Biochemist: The target is an RNA pyrophosphohydrolase from Actinomycetes: MTVYTPRRAARVLLVDASDRVLLFEGSDPARPGHRYWFTPGGGLDPGETPATGAARELAEETGLRLAPAELGPPVWAETVEFPFDGVWYRQEQEFFLVRVPSWEVDTAGFDEIEQASVHGHRWWSVDELAGTPERYYPPDLPDRLARALAGGGPC

The starting design is a 67-residue minibinder: MSAEELSAAAAKLERKLFKFAFLFYILFPDDDDDDDIDVMFSFLRPLLERVRRYRRRARRVRRRRRR

Predicted starting complex, target first:
């Protein structure tokens, strides 16, 4: 019987006026050929709501400061499981859609580790994601993003 | 650094540590079933040790303040 340690995370689809989503490019410094793209976000602190954590991660990673209420409800949630250092984690995570006209990403909050492992950012369209051979997280992002853009309005 | 600052630094590093551990596992599943797990985590081990060091320092600062 596997014992899972619970974790929570929040992630953000930050979308500009051209319907492109912001992704960061990362690699493992020990394995530089393993490059991937990923959404803003991360784990929650104890007692933190997903909206509060998402807002905090946006500010830390992009410089965009929003009140948690401005994120609205999550557009989807999922549970993922992964191992680290001999422990299995069960992570519940929520994704938020945030629209801006444009945003100039400010990574001044990146620490030494992020500076070594995160190489930049890019705004991606749904069509670009669907056609790219590059790896990205979440792996179903083109479908999820297209759904959110077409039907994720207030209704 | 104060105990609160050390605890915050530890929490921030821990979130980064788990972010990359999660991404590596999910995005490179074929690499995690042999010696590649040790290579993948070699980058993250120093982060884990730094988190532990920050937390030890925070505990020492709190004890000194109680004296």

Where does it sit?

Structural biologist: Its first helix lies across the target's aromatic Y36, F38, F82, F84 and Y137, beside an acidic patch that includes E57, E60 and E61. Its second helix reaches target F84, D85 and I113. All structures here, and all verdicts on whether binding rises, falls or holds, are computed rather than measured.

Biochemist: Take the start as the reference. Binder F20 touches target V118, and binder F43 touches target P29. What does F20I/F43L do to binding?

Structural biologist: Predicted binding is essentially unaffected. I20 shifts to target D28, P29 and S117, and L43 to A30. Aliphatic side chains seem able to replace these rings.

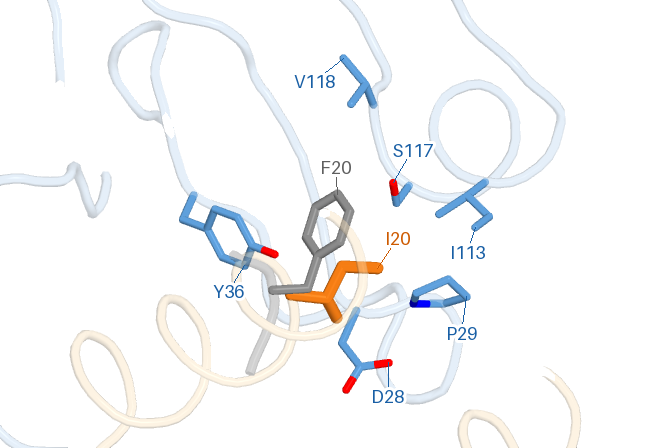
F20I near target D28, P29, S117 and V118, with the old side chain gray, the new one orange and target residues blue. Here and below, any dashes link polar atoms that lie close in one sampled model; the text follows the consensus of the predictions, so the two can differ.

Biochemist: I need something at least as good as the reference. Does A11T/P29D/F41H qualify? Binder A11 and P29 graze target D45 and R135, respectively, and F41 rests on target F84.

Structural biologist: Yes, it is predicted to match it. T11 still grazes D45, D29 has no steady partner, and H41 hydrogen-bonds to target D28, perhaps offsetting its departure from F84.

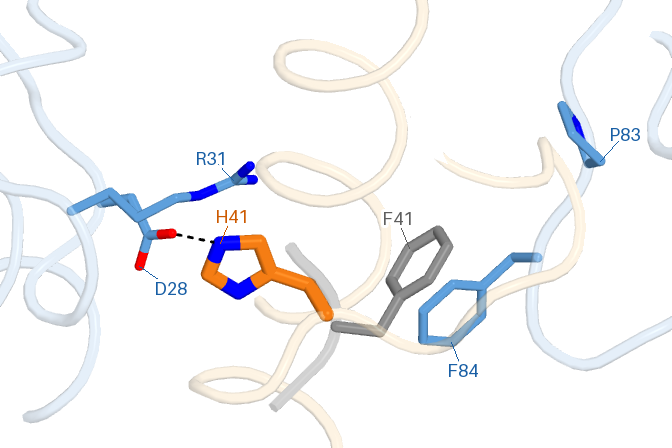
F41H with target D28, R31, P83 and F84.

Biochemist: Is F18V/K19R/L23A worth pursuing? Binder F18 contacts target R7, F82, F84 and Y89; K19 bonds to E61 and the G41 backbone; L23 meets Y36, F38 and Y137.

Structural biologist: No, predicted binding is far worse, and the binder cannot be placed reliably. Shrinking two hydrophobic side chains while enlarging the lysine may spoil the central fit, but their effects are inseparable.

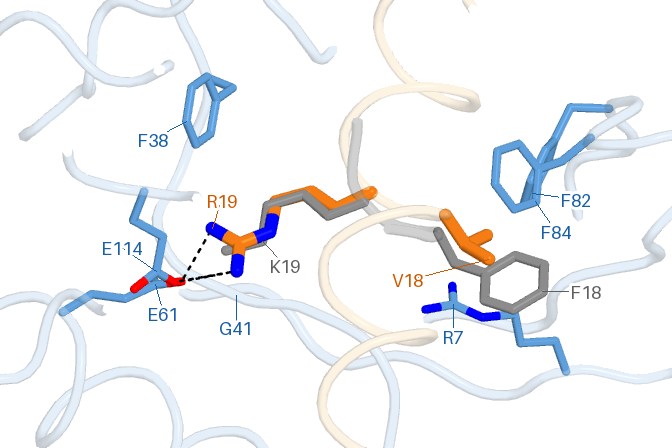
K19R and F18V with target R7, G41, E61, F82 and F84.

Biochemist: Binder L17 touches target F84, D31 bonds to R31 and H34, and L47 touches I113. Is L17A/D31S/L47V predicted to be the better binder?

Structural biologist: No, comparable. A17 only brushes F84 and I113, S31 loses its partners, and V47 keeps I113. The loop's polar bonds appear dispensable.

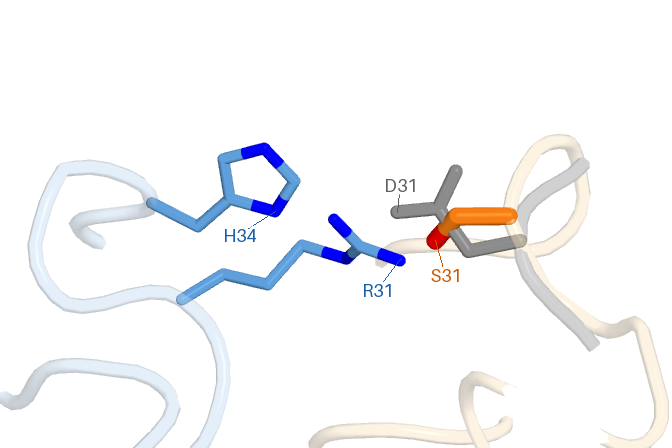
D31S with target R31 and H34.

Biochemist: What is the impact of F24H/D36K? Binder F24 lies against target D28 and Y36, and D36 against target R31.

Structural biologist: Computed binding holds steady. H24 lightly touches target D28, R31 and H34, while K36 has no lasting contact. A smaller, polar ring seems acceptable at 24 in this design.

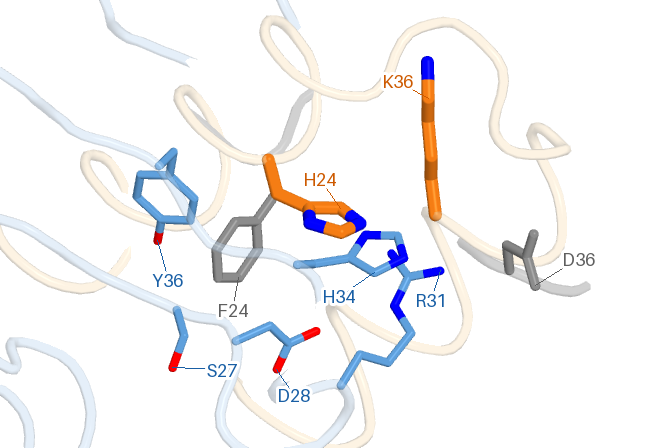
F24H and D36K with target D28, R31, H34 and Y36.

Biochemist: Does K16R/F24Y/F28Y at least equal the reference? Besides that same F24, it replaces binder K16, paired with target E61 and E114, and F28, against H34, Y36 and R135.

Structural biologist: Yes, it draws level in the prediction. R16 pairs with target E57, E60, D111 and E114 but approaches the positive R56. Y24 hydrogen-bonds to target R31 and H34, and Y28 to the R35 backbone. Such polar bonds may barely repay the water they displace.

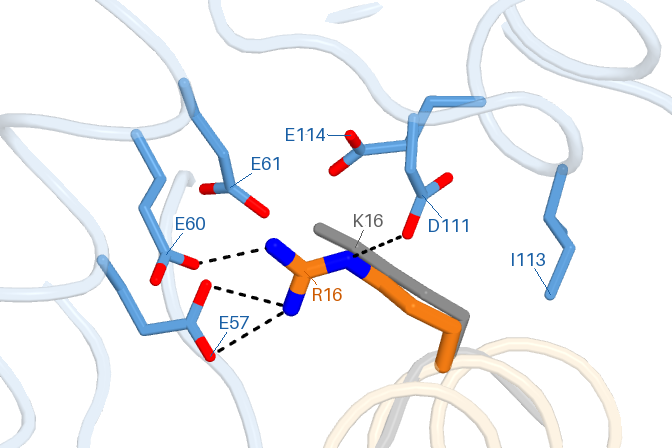
K16R with target E57, E60, E61, D111 and E114.

Biochemist: Does F20Y/L23P/R67Q merit pursuit? Binder F20 touches target V118, L23 sits against Y36, F38 and Y137, and R67 has no steady partner.

Structural biologist: No, it is predicted to bind far worse, with no dependable placement. I suspect proline, which disrupts helical hydrogen bonding, although nothing isolates it.

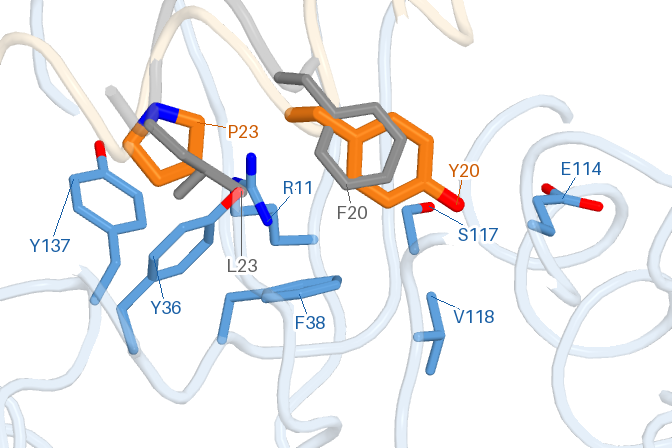
F20Y and L23P with target Y36, F38, V118 and Y137.

Biochemist: Binder Y25 contacts target F82 and P83, while L27 contacts Y36, Y137 and, through its backbone, R135. Is Y25W/L27F predicted to do better?

Structural biologist: Yes, and it becomes the reference. W25 keeps its neighbors and adds target W88; F27 lies against Y36, R135, Y136 and Y137. Larger rings probably cover more of this aromatic surface, though either mutation could supply the gain.

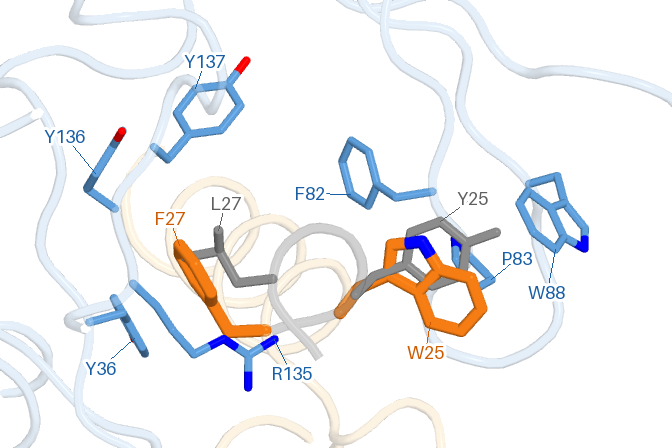
L27F and Y25W with target Y36, F82, W88, Y136 and Y137.

Biochemist: How does I26Y/F28G/D32A affect binding? Binder I26 touches target Y137, F28 now leans on R31, and D32 forms a salt bridge with R31.

Structural biologist: Predicted binding increases, so these mutations are carried forward too. Y26 spans target Y137 and P139, G28 scarcely reaches R31, and A32 lets go. The tyrosine's reach or a freer loop could be responsible. The gain comes despite binder K16 losing target E57, E60 and E61.

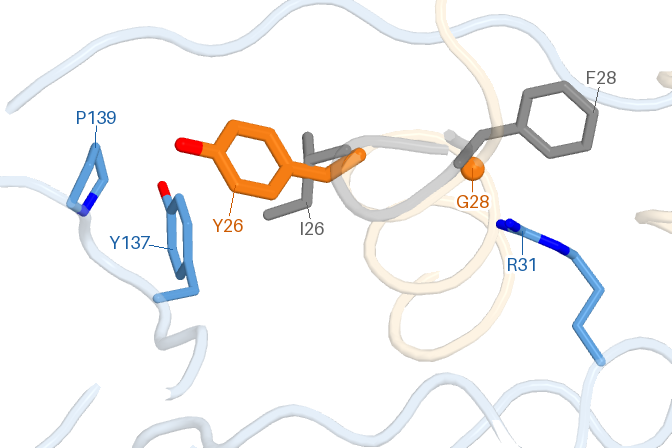
I26Y and F28G with target R31, Y137 and P139.

Biochemist: Does F18W/K19H meet the new standard? Binder F18 sits among target R7, F82, F84 and Y89, and K19 touches F38 and bonds to G41 and E61.

Structural biologist: No, it falls short in the prediction. W18 keeps those neighbors and adds a hydrogen bond to Y89. H19 holds G41 but loses F38 and the E61 salt bridge. Shorter and mostly neutral, histidine probably suits this acidic spot poorly, though tryptophan's bulk may contribute.

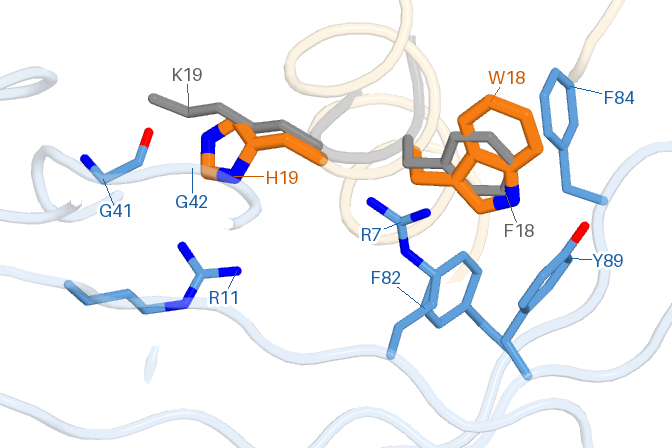
F18W and K19H with target R7, G41, F82, F84 and Y89.

Biochemist: Is K16L/D35E/R45F worth taking further? Binder K16 touches target D111 and pairs with E114; D35 and R45 currently have no steady contacts.

Structural biologist: Not for binding, which is predicted unchanged. L16 lies against target D111, I113 and E114, F45 finds F84 and D85, and E35 stays free. Either the lost salt bridge matters little or new packing compensates.

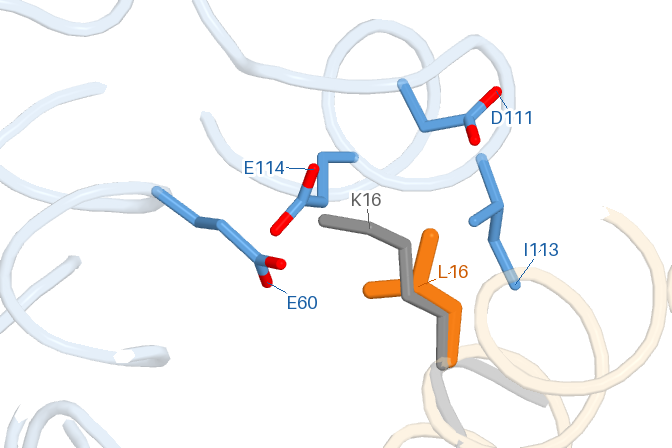
K16L with target D111, I113 and E114.

Biochemist: Binder F24 now touches target D28, P29 and S117, L47 touches I113, and R50 pairs with E112. Is F24K/L47V/R50N the stronger binder in the model?

Structural biologist: No, it is predicted far weaker. K24 forms a salt bridge with D28 but leaves P29 and S117, V47 keeps I113, and N50 loses E112. L47V was tolerated earlier, so I suspect the missing ring, the missing arginine, or both.

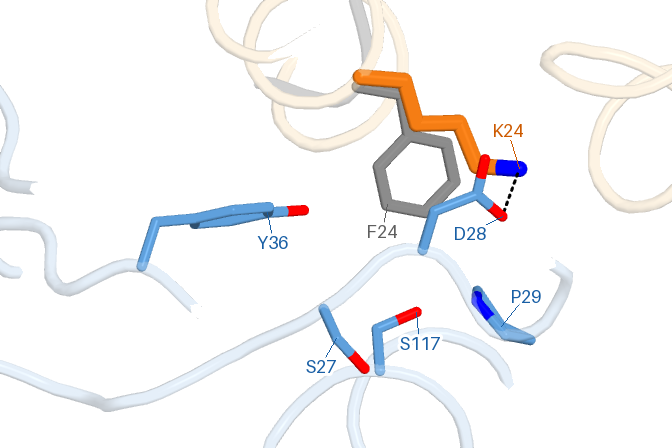
F24K with target D28, P29 and S117.

Biochemist: And the effect of F24L/R52Y? That replaces the same ring, plus binder R52, which pairs with target D85.

Structural biologist: Predicted binding decreases. L24 retains only target D28, and Y52 just skims D85. With histidine and tyrosine tolerated earlier, position 24 may prefer a ring. However, both nonaromatic replacements came with the loss of an arginine salt bridge.

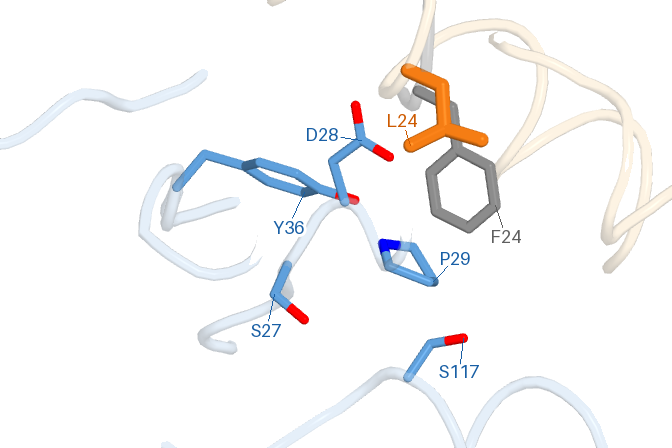
F24L with target D28, P29 and S117.

Biochemist: Does R15K/F22V keep up with the reference? Binder R15 pairs with target D45, E57 and E60, and F22 contacts V80, F82 and Y137.

Structural biologist: No, it is predicted to trail. K15 keeps D45 but loses both glutamates, and V22 no longer reaches Y137. Arginine's broad charged group and phenylalanine's ring probably span partners their replacements cannot; either loss could matter.

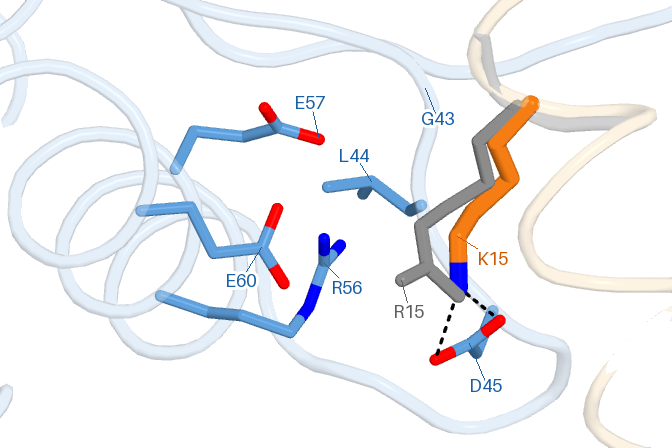
R15K with target D45, R56, E57 and E60.

Biochemist: Should we pursue F20Y/D36E/R45F? Binder F20 now nestles among target F38, I113, E114 and V118, while D36 and R45 lack steady partners.

Structural biologist: Yes, it is predicted to bind better and becomes the reference. Y20 keeps that packing and hydrogen-bonds to E114, F45 meets target F84 and D85, and E36 remains free. R45F brought no net gain in an earlier combination, making the hydroxyl a plausible but unproven cause. This also strengthens the suspicion against L23P, which accompanied F20Y before.

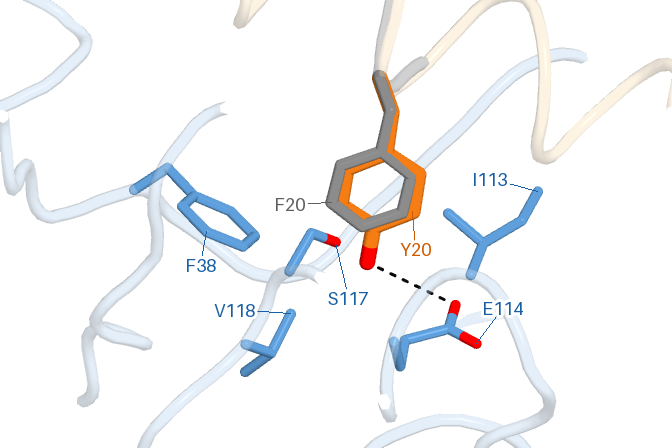
F20Y with target F38, I113, E114 and V118.

Biochemist: Binder E14 has no steady partner, K16 contacts target D111 and E114, and L23 rests on Y36 and F38. Is E14D/K16L/L23E predicted to improve on the reference?

Structural biologist: No, it is predicted much worse. D14 brushes target R7, L16 touches only E114, and E23 stays against Y36 and F38. Since K16L was tolerated before, the likeliest cost is burying a charge against those rings. Alanine and proline at 23 also appeared in far weaker predictions.

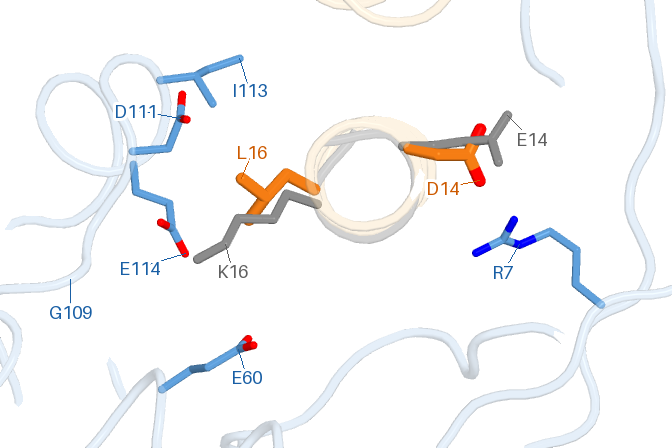
K16L and E14D with target R7, D111 and E114.

Biochemist: What does F27L/P29G do? Binder F27 contacts target Y36, R135, Y136 and Y137, with a backbone bond to R31, which binder P29 also touches.

Structural biologist: Predicted binding drops sharply. L27 keeps Y36 and Y137 but loses Y136, and its backbone bond moves to R135. G29 has no steady contact. Less aromatic packing may contribute, as may a floppier loop with glycines at both 28 and 29.

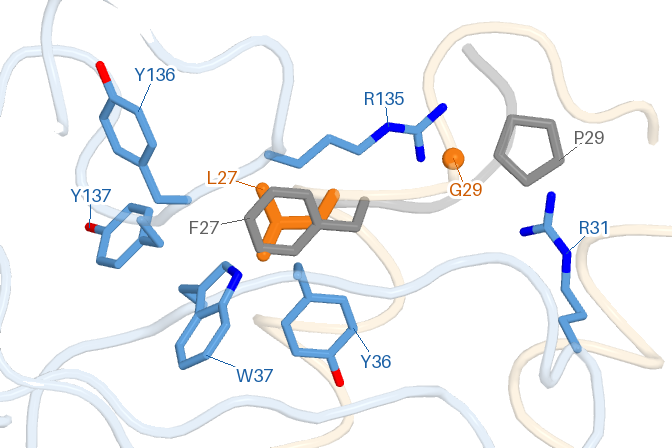
F27L and P29G with target R31, Y36, R135, Y136 and Y137.

Biochemist: Which design comes out best overall?

Structural biologist: The one carrying F20Y/Y25W/I26Y/L27F/F28G/D32A/D36E/R45F. It is predicted to bind far better than the start, with a confidently modelled interface: MSAEELSAAAAKLERKLFKYAFLFWYFGPDDADDDEIDVMFSFLFPLLERVRRYRRRARRVRRRRRR

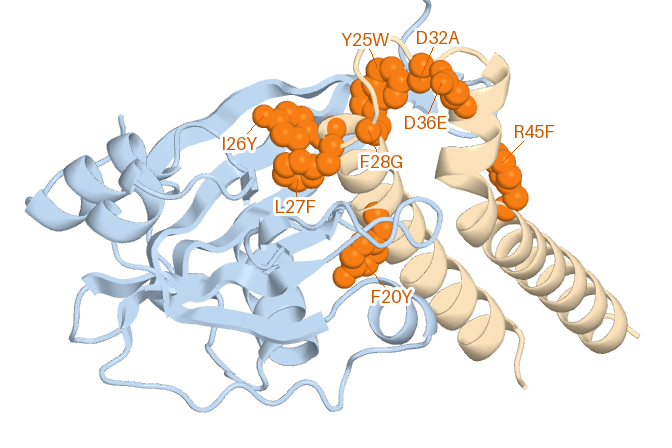
The final complex, with the target pale blue, the binder pale orange and side chains that differ from the start as orange spheres.

Biochemist: So what does this target want from a binder?

Structural biologist: The predictions favor a helix rich in aromatic rings, with the caveat that every variant combined mutations. Binder F18 and F22 cover the region around target F82, and L23 supplies an uncharged surface for Y36 and F38. W25, Y26 and F27 extend the packing to target W88, P139 and Y136. Position 24 seems to prefer a ring, and tyrosine at 20 offers target E114 a hydrogen bond.

They also favor keeping binder R15 and K19 against the acidic patch, and possibly R50 and R52 opposite target E112 and D85. Binder positions 16, 31 and 36 look more forgiving. The changes to avoid, on these predictions, are charge or proline at 23, smaller side chains on the central hydrophobic face, and giving up F27 and P29 together.